Q: The target is transcription factor Pcc1 from Vulcanisaeta.

Its sequence: MGDCEFKAVFSLEGVDRELIVKSFKTLEKEMRFGRGFVSVDVSDNGVVITVCAKDLTSLRSLVSGVMKSLYLIFKVEELR

The starting antibody Fv, numbered sequentially along each chain: VH: QVQLVQSGSEVKKPGASVKVSCKASGYTETYSYDSWVRQAPGQGLEWMGWIGPLSGSAKYGNNLQGRVTVTTDTSTATAYMEVRSLTSDDTAVYYCAREYFDDNVRDGEVWGQGTLVTVSS VL: DVVMTQSPLSLPVTLGQPASISCRSSQSLENIGGNLFLNWFQQRPGQSPRRLIYKAFIRDSGVPDRFSGSGSGTTFTLKISRVEAEDVGIYYCMQTLHSPRTFGQGTKVEIK

Backbone model:
Amino acid sequence: MGDCEFKAVFSLEGVDRELIVKSFKTLEKEMRFGRGFVSVDVSDNGVVITVCAKDLTSLRSLVSGVMKSLYLIFKVEELR
Amino acid sequence: QVQLVQSGSEVKKPGASVKVSCKASGYTETYSYDSWVRQAPGQGLEWMGWIGPLSGSAKYGNNLQGRVTVTTDTSTATAYMEVRSLTSDDTAVYYCAREYFDDNVRDGEVWGQGTLVTVSS
Amino acid sequence: DVVMTQSPLSLPVTLGQPASISCRSSQSLENIGGNLFLNWFQQRPGQSPRRLIYKAFIRDSGVPDRFSGSGSGTTFTLKISRVEAEDVGIYYCMQTLHSPRTFGQGTKVEIK
Repeated sequence: MGDCEFKAVFSLEGVDRELIVKSFKTLEKEMRFGRGFVSVDVSDNGVVITVCAKDLTSLRSLVSGVMKSLYLIFKVEELR
Repeated sequence: QVQLVQSGSEVKKPGASVKVSCKASGYTETYSYDSWVRQAPGQGLEWMGWIGPLSGSAKYGNNLQGRVTVTTDTSTATAYMEVRSLTSDDTAVYYCAREYFDDNVRDGEVWGQGTLVTVSS
Repeated sequence: DVVMTQSPLSLPVTLGQPASISCRSSQSLENIGGNLFLNWFQQRPGQSPRRLIYKAFIRDSGVPDRFSGSGSGTTFTLKISRVEAEDVGIYYCMQTLHSPRTFGQGTKVEIK
């Protein structure tokens, strides 16, 4: 995106796309307000998560939130 | 709920291009993933490629790379698939399919009715 | 590309009897979470394909419970507990773990 000042991209392959999209959609609402945005896109065998932020502080916060969310999702999947 | 309606059949000469449209109707405010599959007469299904609606990223089957382009127009809820440099081996029914994930509607997969493309000299 | 091999390619069946279709992949279809990324499709004569089963075991909405899937690793089976006339068509497996997605050759089911 030409107007995304700071960007991070997470590519997840060979994952349960439905689990990630549904879990992350709930968390996505909480991560939007006051910080920039996080978007989720589905690929043929995975998920792509894009973080766009106006400054590095916001980028760090959103990236950290995404990492924490992904960690929890995968920990739950492993304990199944 | 979601329906996919494809453009009509086409007859093309070798070396030409074809662009098939796939319009979604019904409830469409979900995460979705569009893919294209073709089926030569009397043959099986061949997965051709997909496009991510938000990123615009596309991937194609290995033997199709370079000749196939998949695009979307979200304002009209329409996906497009173009095949260039057609040969008789490209004669097939071309299907679009949508996989969708929705909080308000069940997850699902829906197929278009198919578009016959005939390539003959 | 992952090769998907179906057997048999032609399956004549008797109404009311069970039927079974096999699908084998050249690579494991199990991810780190233990899910199996194998789908089954039905294509009735003159119609578009329809997904029957995803993640090897889960029936799609509106799919009769006479259809069931099983499998592990690289070997998968679609079963029809009692074949009905409407089950005539071609059945395909497709793997969704590895990019690009790939289909099996298809199994034509027809009434004897």

A: The structures are computed, and each effect on binding comes from a calculation rather than an experiment.

Q: In CDR-L3, VL L97 packs on the target's G14 and hydrogen-bonds through its backbone to N45, while VL P100 grazes D44. Following L97S and P100N, how does binding compare with the start?

A: It is predicted to be worse, so the start stands. The mutant has no reliable pose, but losing leucine's bulk or proline's rigidity could be responsible.

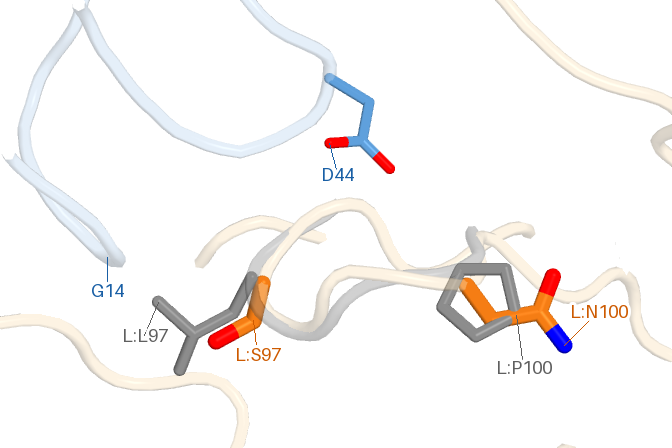
VL L97S and P100N, overlaid on the earlier pose by target G14 and D44, with old side chains gray, new ones orange and target residues blue. Here and below, any dashes link polar atoms that lie close in one sampled model; the description keeps to bonds found in a majority of the models.

Q: VH Y31 rests on the target's V21, K25 and V40 and hydrogen-bonds to E28. VL H98 brushes N45. Would VH Y31W with VL H98I hurt binding?

A: No real effect is predicted, and neither is kept. The pose is uncertain, so this is weak evidence that tryptophan can replace tyrosine.

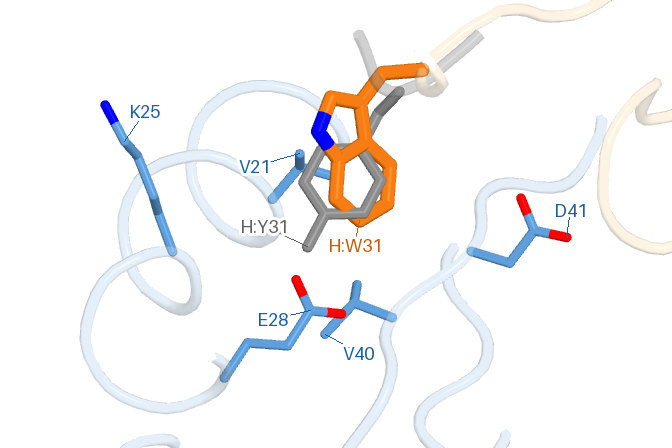
VH Y31W near target V21, K25, E28 and V40.

Q: VH F101, in CDR-H3, packs against the target's E18 and V42. Is F101H harmful or helpful?

A: Harmful, by prediction, and it is dropped. The binder cannot be placed confidently, but a polar ring probably suits the greasy surface of V42 less well.

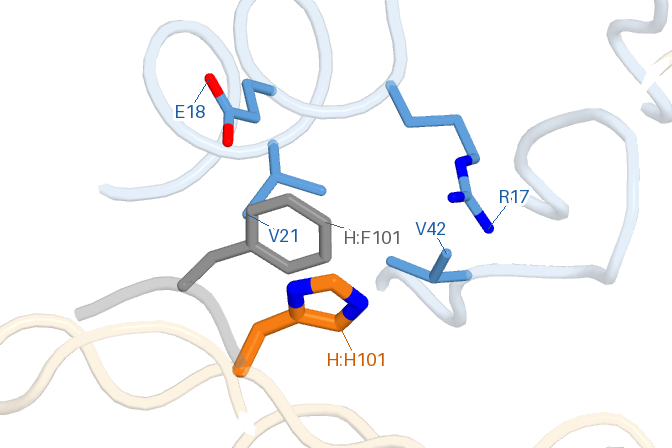
VH F101H beside target E18, V21 and V42.

Q: VH L54 lies against the target's D41, and VL N35 hydrogen-bonds to D16 and E77. How does the binder compare after VH L54K and VL N35R?

A: It is predicted to bind better and becomes the best design so far. The lysine still touches D41, adding a salt bridge to the target's E28 and a hydrogen bond to V40's backbone. The arginine forms salt bridges with D16 and E77, despite the like charge of R80 nearby. Both bring positive charge to acidic patches, which likely helps, though their shares cannot be separated.

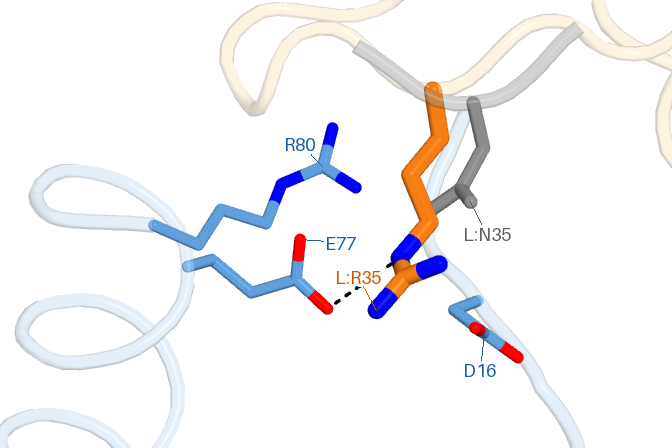
VL N35R among target D16, E77 and R80.

Q: VL G33, in CDR-L1, hardly reaches the target's E77. Would G33F hurt?

A: No, it should help according to the prediction, and it is carried forward. The ring packs on the target's helical F74, E77 and E78, probably covering surface that glycine leaves bare. VL R35 meanwhile trades its D16 salt bridge for a hydrogen bond to E77's backbone.

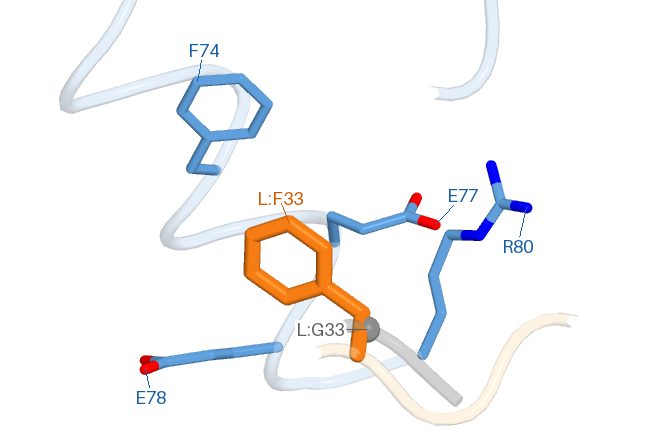
VL G33F with target F74, E77 and E78.

Q: VH Y31 touches the target's V21 and E28, and VL K55 forms salt bridges with D16 and E18. VL R101 sits near R17, packs on D44 and hydrogen-bonds to its backbone. Are VH Y31K, VL K55R and VL R101F together harmful or helpful?

A: Very harmful in the prediction, so all are discarded. Three contact points change at once and no dependable pose emerges, leaving the cause open.

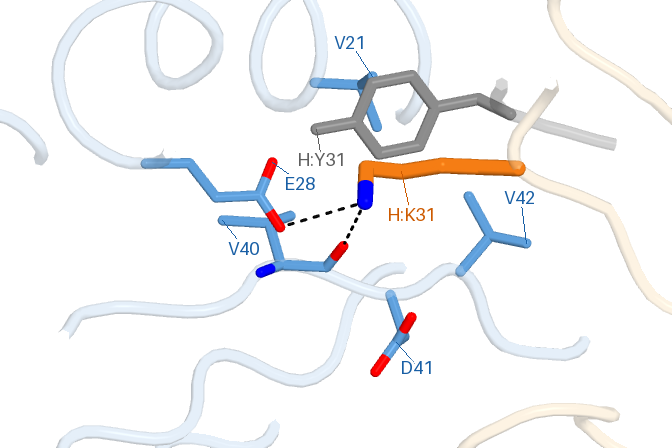
VH Y31K near target V21, E28 and V40.

Q: VL F37 packs on the target's V15 and D16, next to where VL K55 pairs with D16 and E18. With F37V and K55Y, how does binding compare with the best design so far?

A: It is computed to be weaker, and both are dropped. Valine makes no lasting contact, while tyrosine packs on and hydrogen-bonds to E18. That apparently cannot replace the lost ring packing and salt bridges.

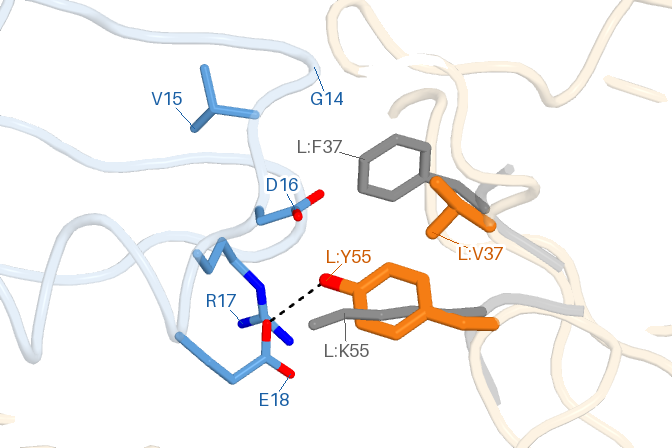
VL K55Y and F37V along target G14 to E18.

Q: VH Y33 lies across the target's V42, S43 and D44, and VH E99 forms a salt bridge with R17. Would Y33T with E99K hurt?

A: Yes, they are predicted to hurt and are left behind. Threonine hydrogen-bonds to V42's backbone but no longer reaches D44, where the lysine now packs. VH D107 takes up R17 and loses its salt bridge to K22. Reversing a charge beside R17 plausibly costs something, as may the smaller side chain at VH 33.

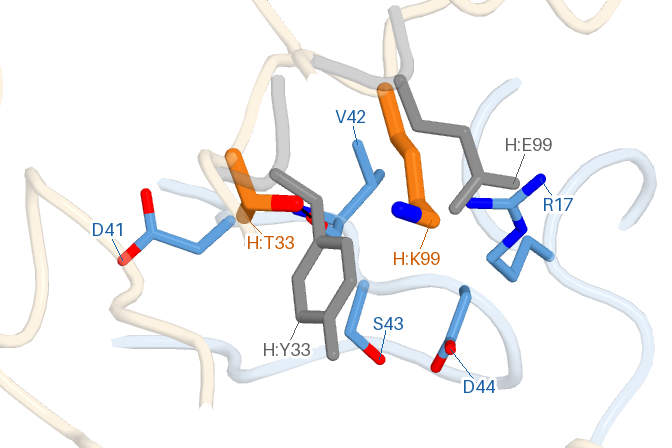
VH Y33T and E99K by target R17 and V42 to D44, with the old binder overlaid on the new pose.

Q: VH D102 skims the target's K22, VL R35 engages E77 and R80, and VL L97 touches G14 and N45. Is combining VH D102W, VL R35G and VL L97D harmful or helpful?

A: The prediction is strongly harmful, and none is kept. Without a trustworthy pose, I can only suspect the lost arginine salt bridge or the charge replacing a nonpolar contact at G14.

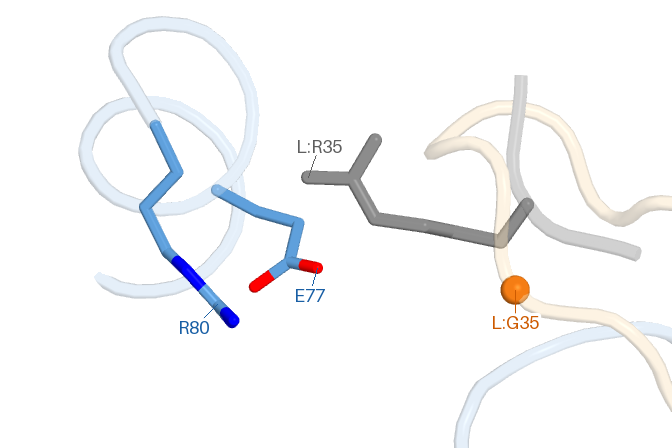
VL R35G near target E77 and R80.

Q: VH D103 forms a salt bridge with the target's K25, and VL L97 still rests on G14. How does a mutant with VH D103E and VL L97F compare?

A: It is predicted to bind comparably, so the best design so far stays. Glutamate only grazes K22 and K25, suggesting that the salt bridge is dispensable. Phenylalanine preserves the G14 packing and the backbone bond to N45, so another large nonpolar residue seems acceptable there.

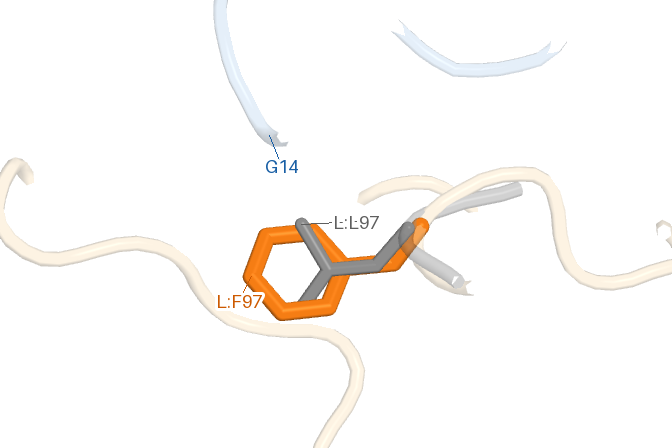
VL L97F beside target G14.

Q: VL F33 covers the target's F74, E77 and E78. Would F33L hurt?

A: Yes, weaker binding is predicted, and phenylalanine stays. Leucine touches only F74. Hydrophobicity alone seems insufficient, with the broad ring needed to span the neighboring glutamates too.

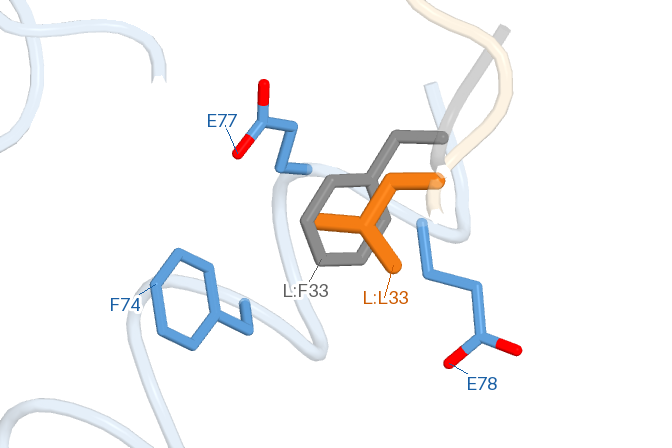
VL F33L with target F74, E77 and E78.

Q: VH P53 barely meets the target's D41, and VH E99 pairs with R17. Are P53L and E99L harmful or helpful?

A: Harmful, as modelled, and neither is retained. VH L53 finds no steady contact, and VH L99 packs on V42 instead of pairing with R17. Salt bridges from CDR-H3 to the target's K22 and K25 also vanish. As with E99K, losing the acid is a likely cost, though neither mutant isolates it.

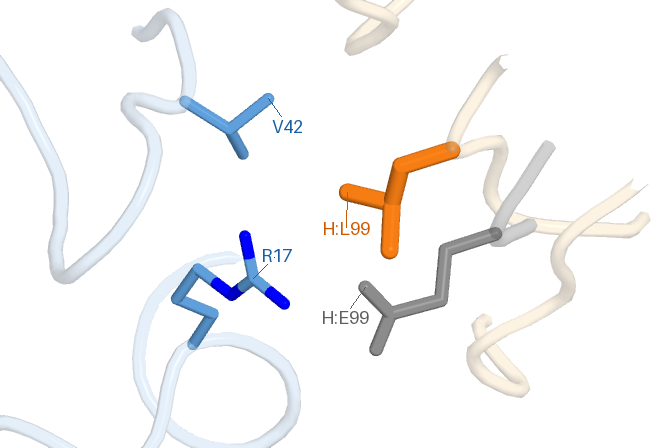
VH E99L near target R17 and V42.

Q: VH S55 hydrogen-bonds to the target's D41, VH F101 packs on E18 and V42, and VL R35 pairs with E77. How does binding compare following VH S55P, VH F101R and VL R35S?

A: It is predicted to be far worse, and all are rejected. The pose is unresolved, but each could plausibly hurt: proline cannot donate hydrogen bonds, arginine brings charge to V42, and serine cannot form a salt bridge.

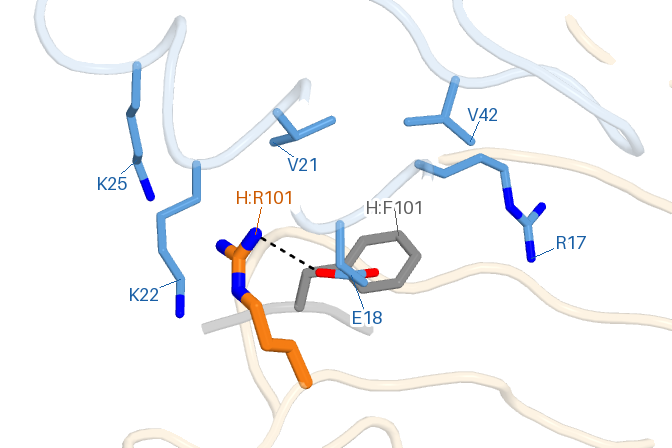
VH F101R among target R17, E18, V21 and V42.

Q: VH G52 lightly touches the target's D41 and V42, VL N31 hydrogen-bonds to G14's backbone, and VL P100 grazes D44. Would VH G52A, VL N31K and VL P100T hurt?

A: Yes, badly in the prediction, so none stays. No credible pose shows why. Replacing glycine and proline might reshape their loops, and lysine might lose the G14 bond.

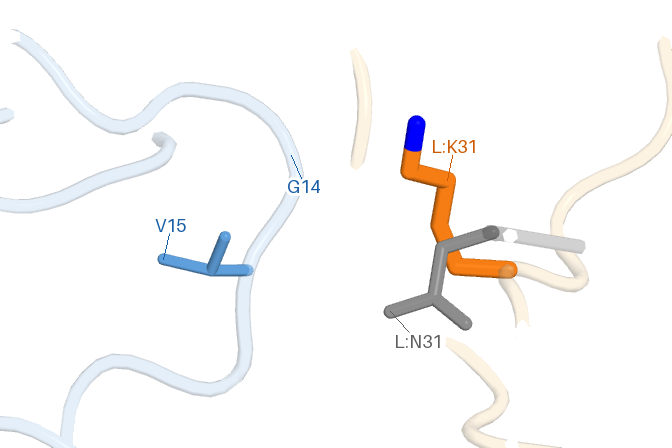
VL N31K by target G14 and V15.

Q: VH S32 just reaches the target's V42, while VH F101 packs on E18 and V42. Is S32Y with F101L harmful or helpful?

A: Helpful, the prediction says, and both join the best design so far. The tyrosine still hardly touches V42, but leucine settles on V21 and V42. Nearby, VH K54 gains a salt bridge to D41, while those to K22 and K25 are lost. The two valines may favor a branched nonpolar partner, consistent with the histidine and arginine mutants, though S32Y could contribute indirectly.

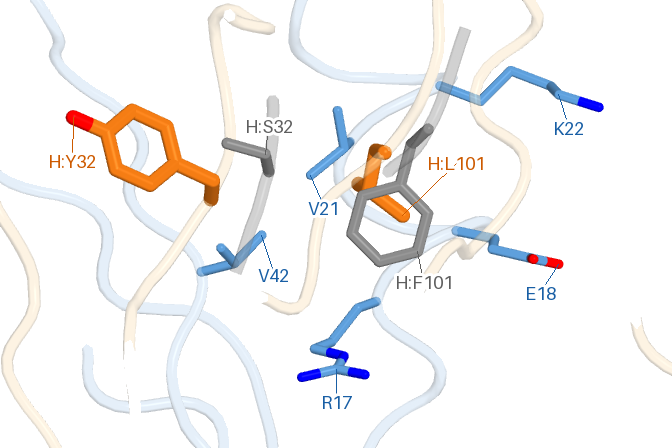
VH F101L and S32Y near target E18, V21 and V42.

Q: VH Y33 now hydrogen-bonds to the target's R17 besides covering V42 to D44, and VH R106 brushes E18. VH D107 pairs with R17 and makes a backbone hydrogen bond to E18, whose like charge is close. How does the binder compare following Y33M, R106T and D107E?

A: It is predicted to bind better, and all three are carried forward. Methionine loses the R17 bond but, unlike threonine, spans V42, S43 and D44. VH T106 remains peripheral. Glutamate keeps the salt bridge and backbone bond without crowding E18's charge. Reduced repulsion may explain the gain, but no mutation is tested alone.

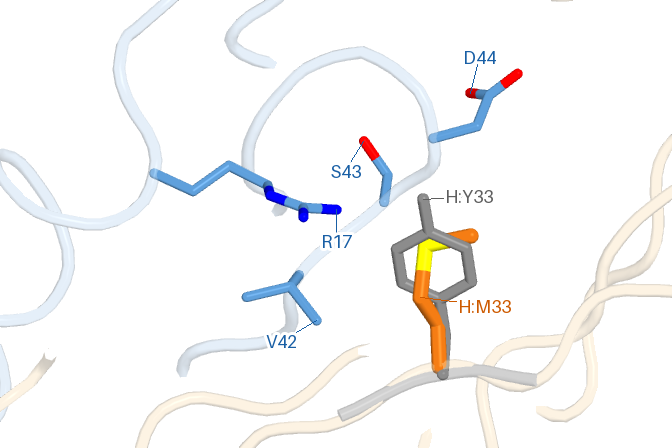
VH Y33M with target R17, V42, S43 and D44.

Q: VH S55 now only skims the target's D41, as VH T106 does E18. Would S55H with T106Y hurt?

A: No, the prediction shows little change, and they are not adopted. Histidine makes no stable contact and tyrosine scarcely meets E18, so both positions probably lie at the interface's edge.

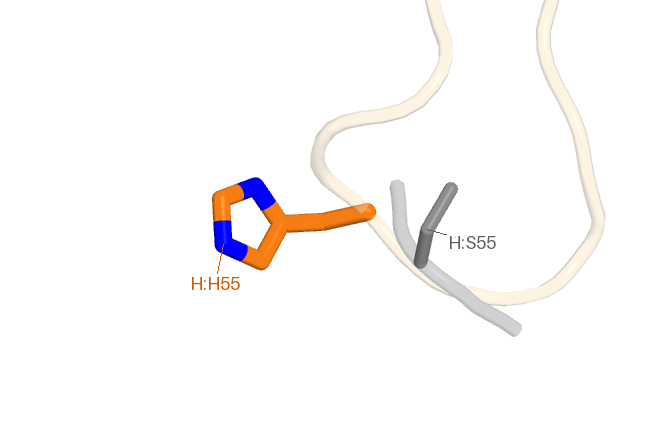
VH S55H, with no target residue near enough to draw.

Q: VH Y31 packs on the target's V21 and V40 and hydrogen-bonds to E28. VL R101 holds D44, close to R17. Is VH Y31F with VL R101Y harmful or helpful?

A: Severely harmful by prediction, so both are dropped. Phenylalanine keeps the valine packing and adds V42 but loses the E28 bond. Tyrosine retains the D44 contacts, while VL F37 slips off D16. These changes do not readily explain so large a drop. The missing hydroxyl may matter, though Y31W appears tolerated, and both mutants with an aromatic at VL 101 fare very poorly.

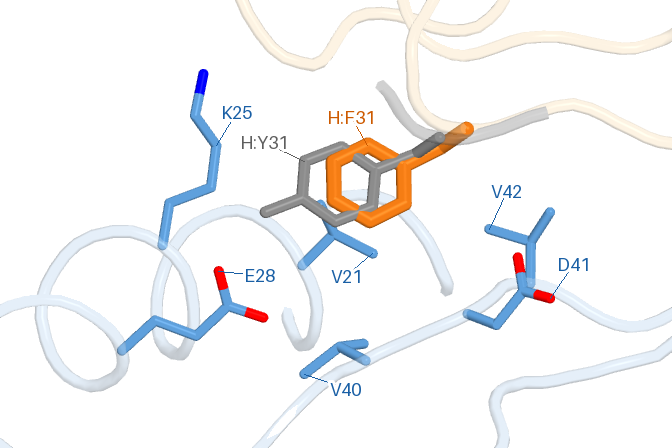
VH Y31F near target V21, E28, V40 and V42.

Q: Which design is best overall?

A: The one with VH S32Y, Y33M, L54K, F101L, R106T and D107E, plus VL G33F and N35R. It is predicted to bind far better than the start, with a confidently modelled interface.

Its sequence: VH: QVQLVQSGSEVKKPGASVKVSCKASGYTETYYMDSWVRQAPGQGLEWMGWIGPKSGSAKYGNNLQGRVTVTTDTSTATAYMEVRSLTSDDTAVYYCAREYLDDNVTEGEVWGQGTLVTVSS VL: DVVMTQSPLSLPVTLGQPASISCRSSQSLENIFGRLFLNWFQQRPGQSPRRLIYKAFIRDSGVPDRFSGSGSGTTFTLKISRVEAEDVGIYYCMQTLHSPRTFGQGTKVEIK

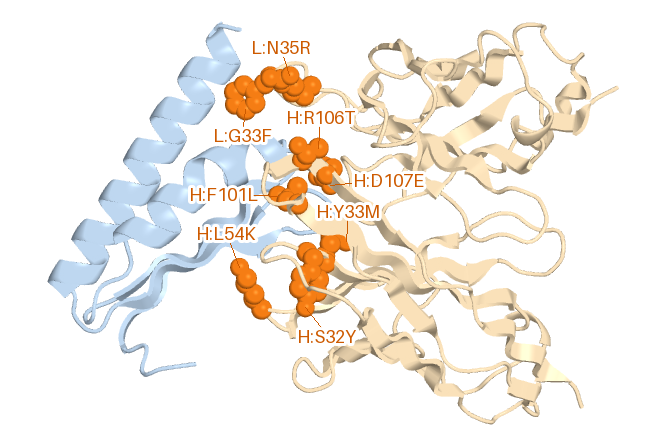
The final complex, with the target pale blue, the binder pale orange and side chains that differ from the start as orange spheres.

Q: What does this target want from a binder?

A: The predictions favor nonpolar packing surrounded by matched charges. For packing, that means leucine at VH 101 and tyrosine at VH 31 over the target's valines, a long side chain at VH 33 across V42 to D44, and a large nonpolar one at VL 97 on G14. Phenylalanine suits VL 37 on V15 and D16, and VL 33 on F74, E77 and E78.

For charge, they favor acids at VH 99 and 107 facing the target's R17, lysine at VH 54 by D41 and at VL 55 by D16 and E18, and arginine at VL 35 by E77 and at VL 101 by D44.

They argue most directly against histidine at VH 101 and against shrinking VL F33. With less certainty, since the mutations come in groups, they also discourage stripping those charges, putting small polar residues at VL 97 and replacing VL P100.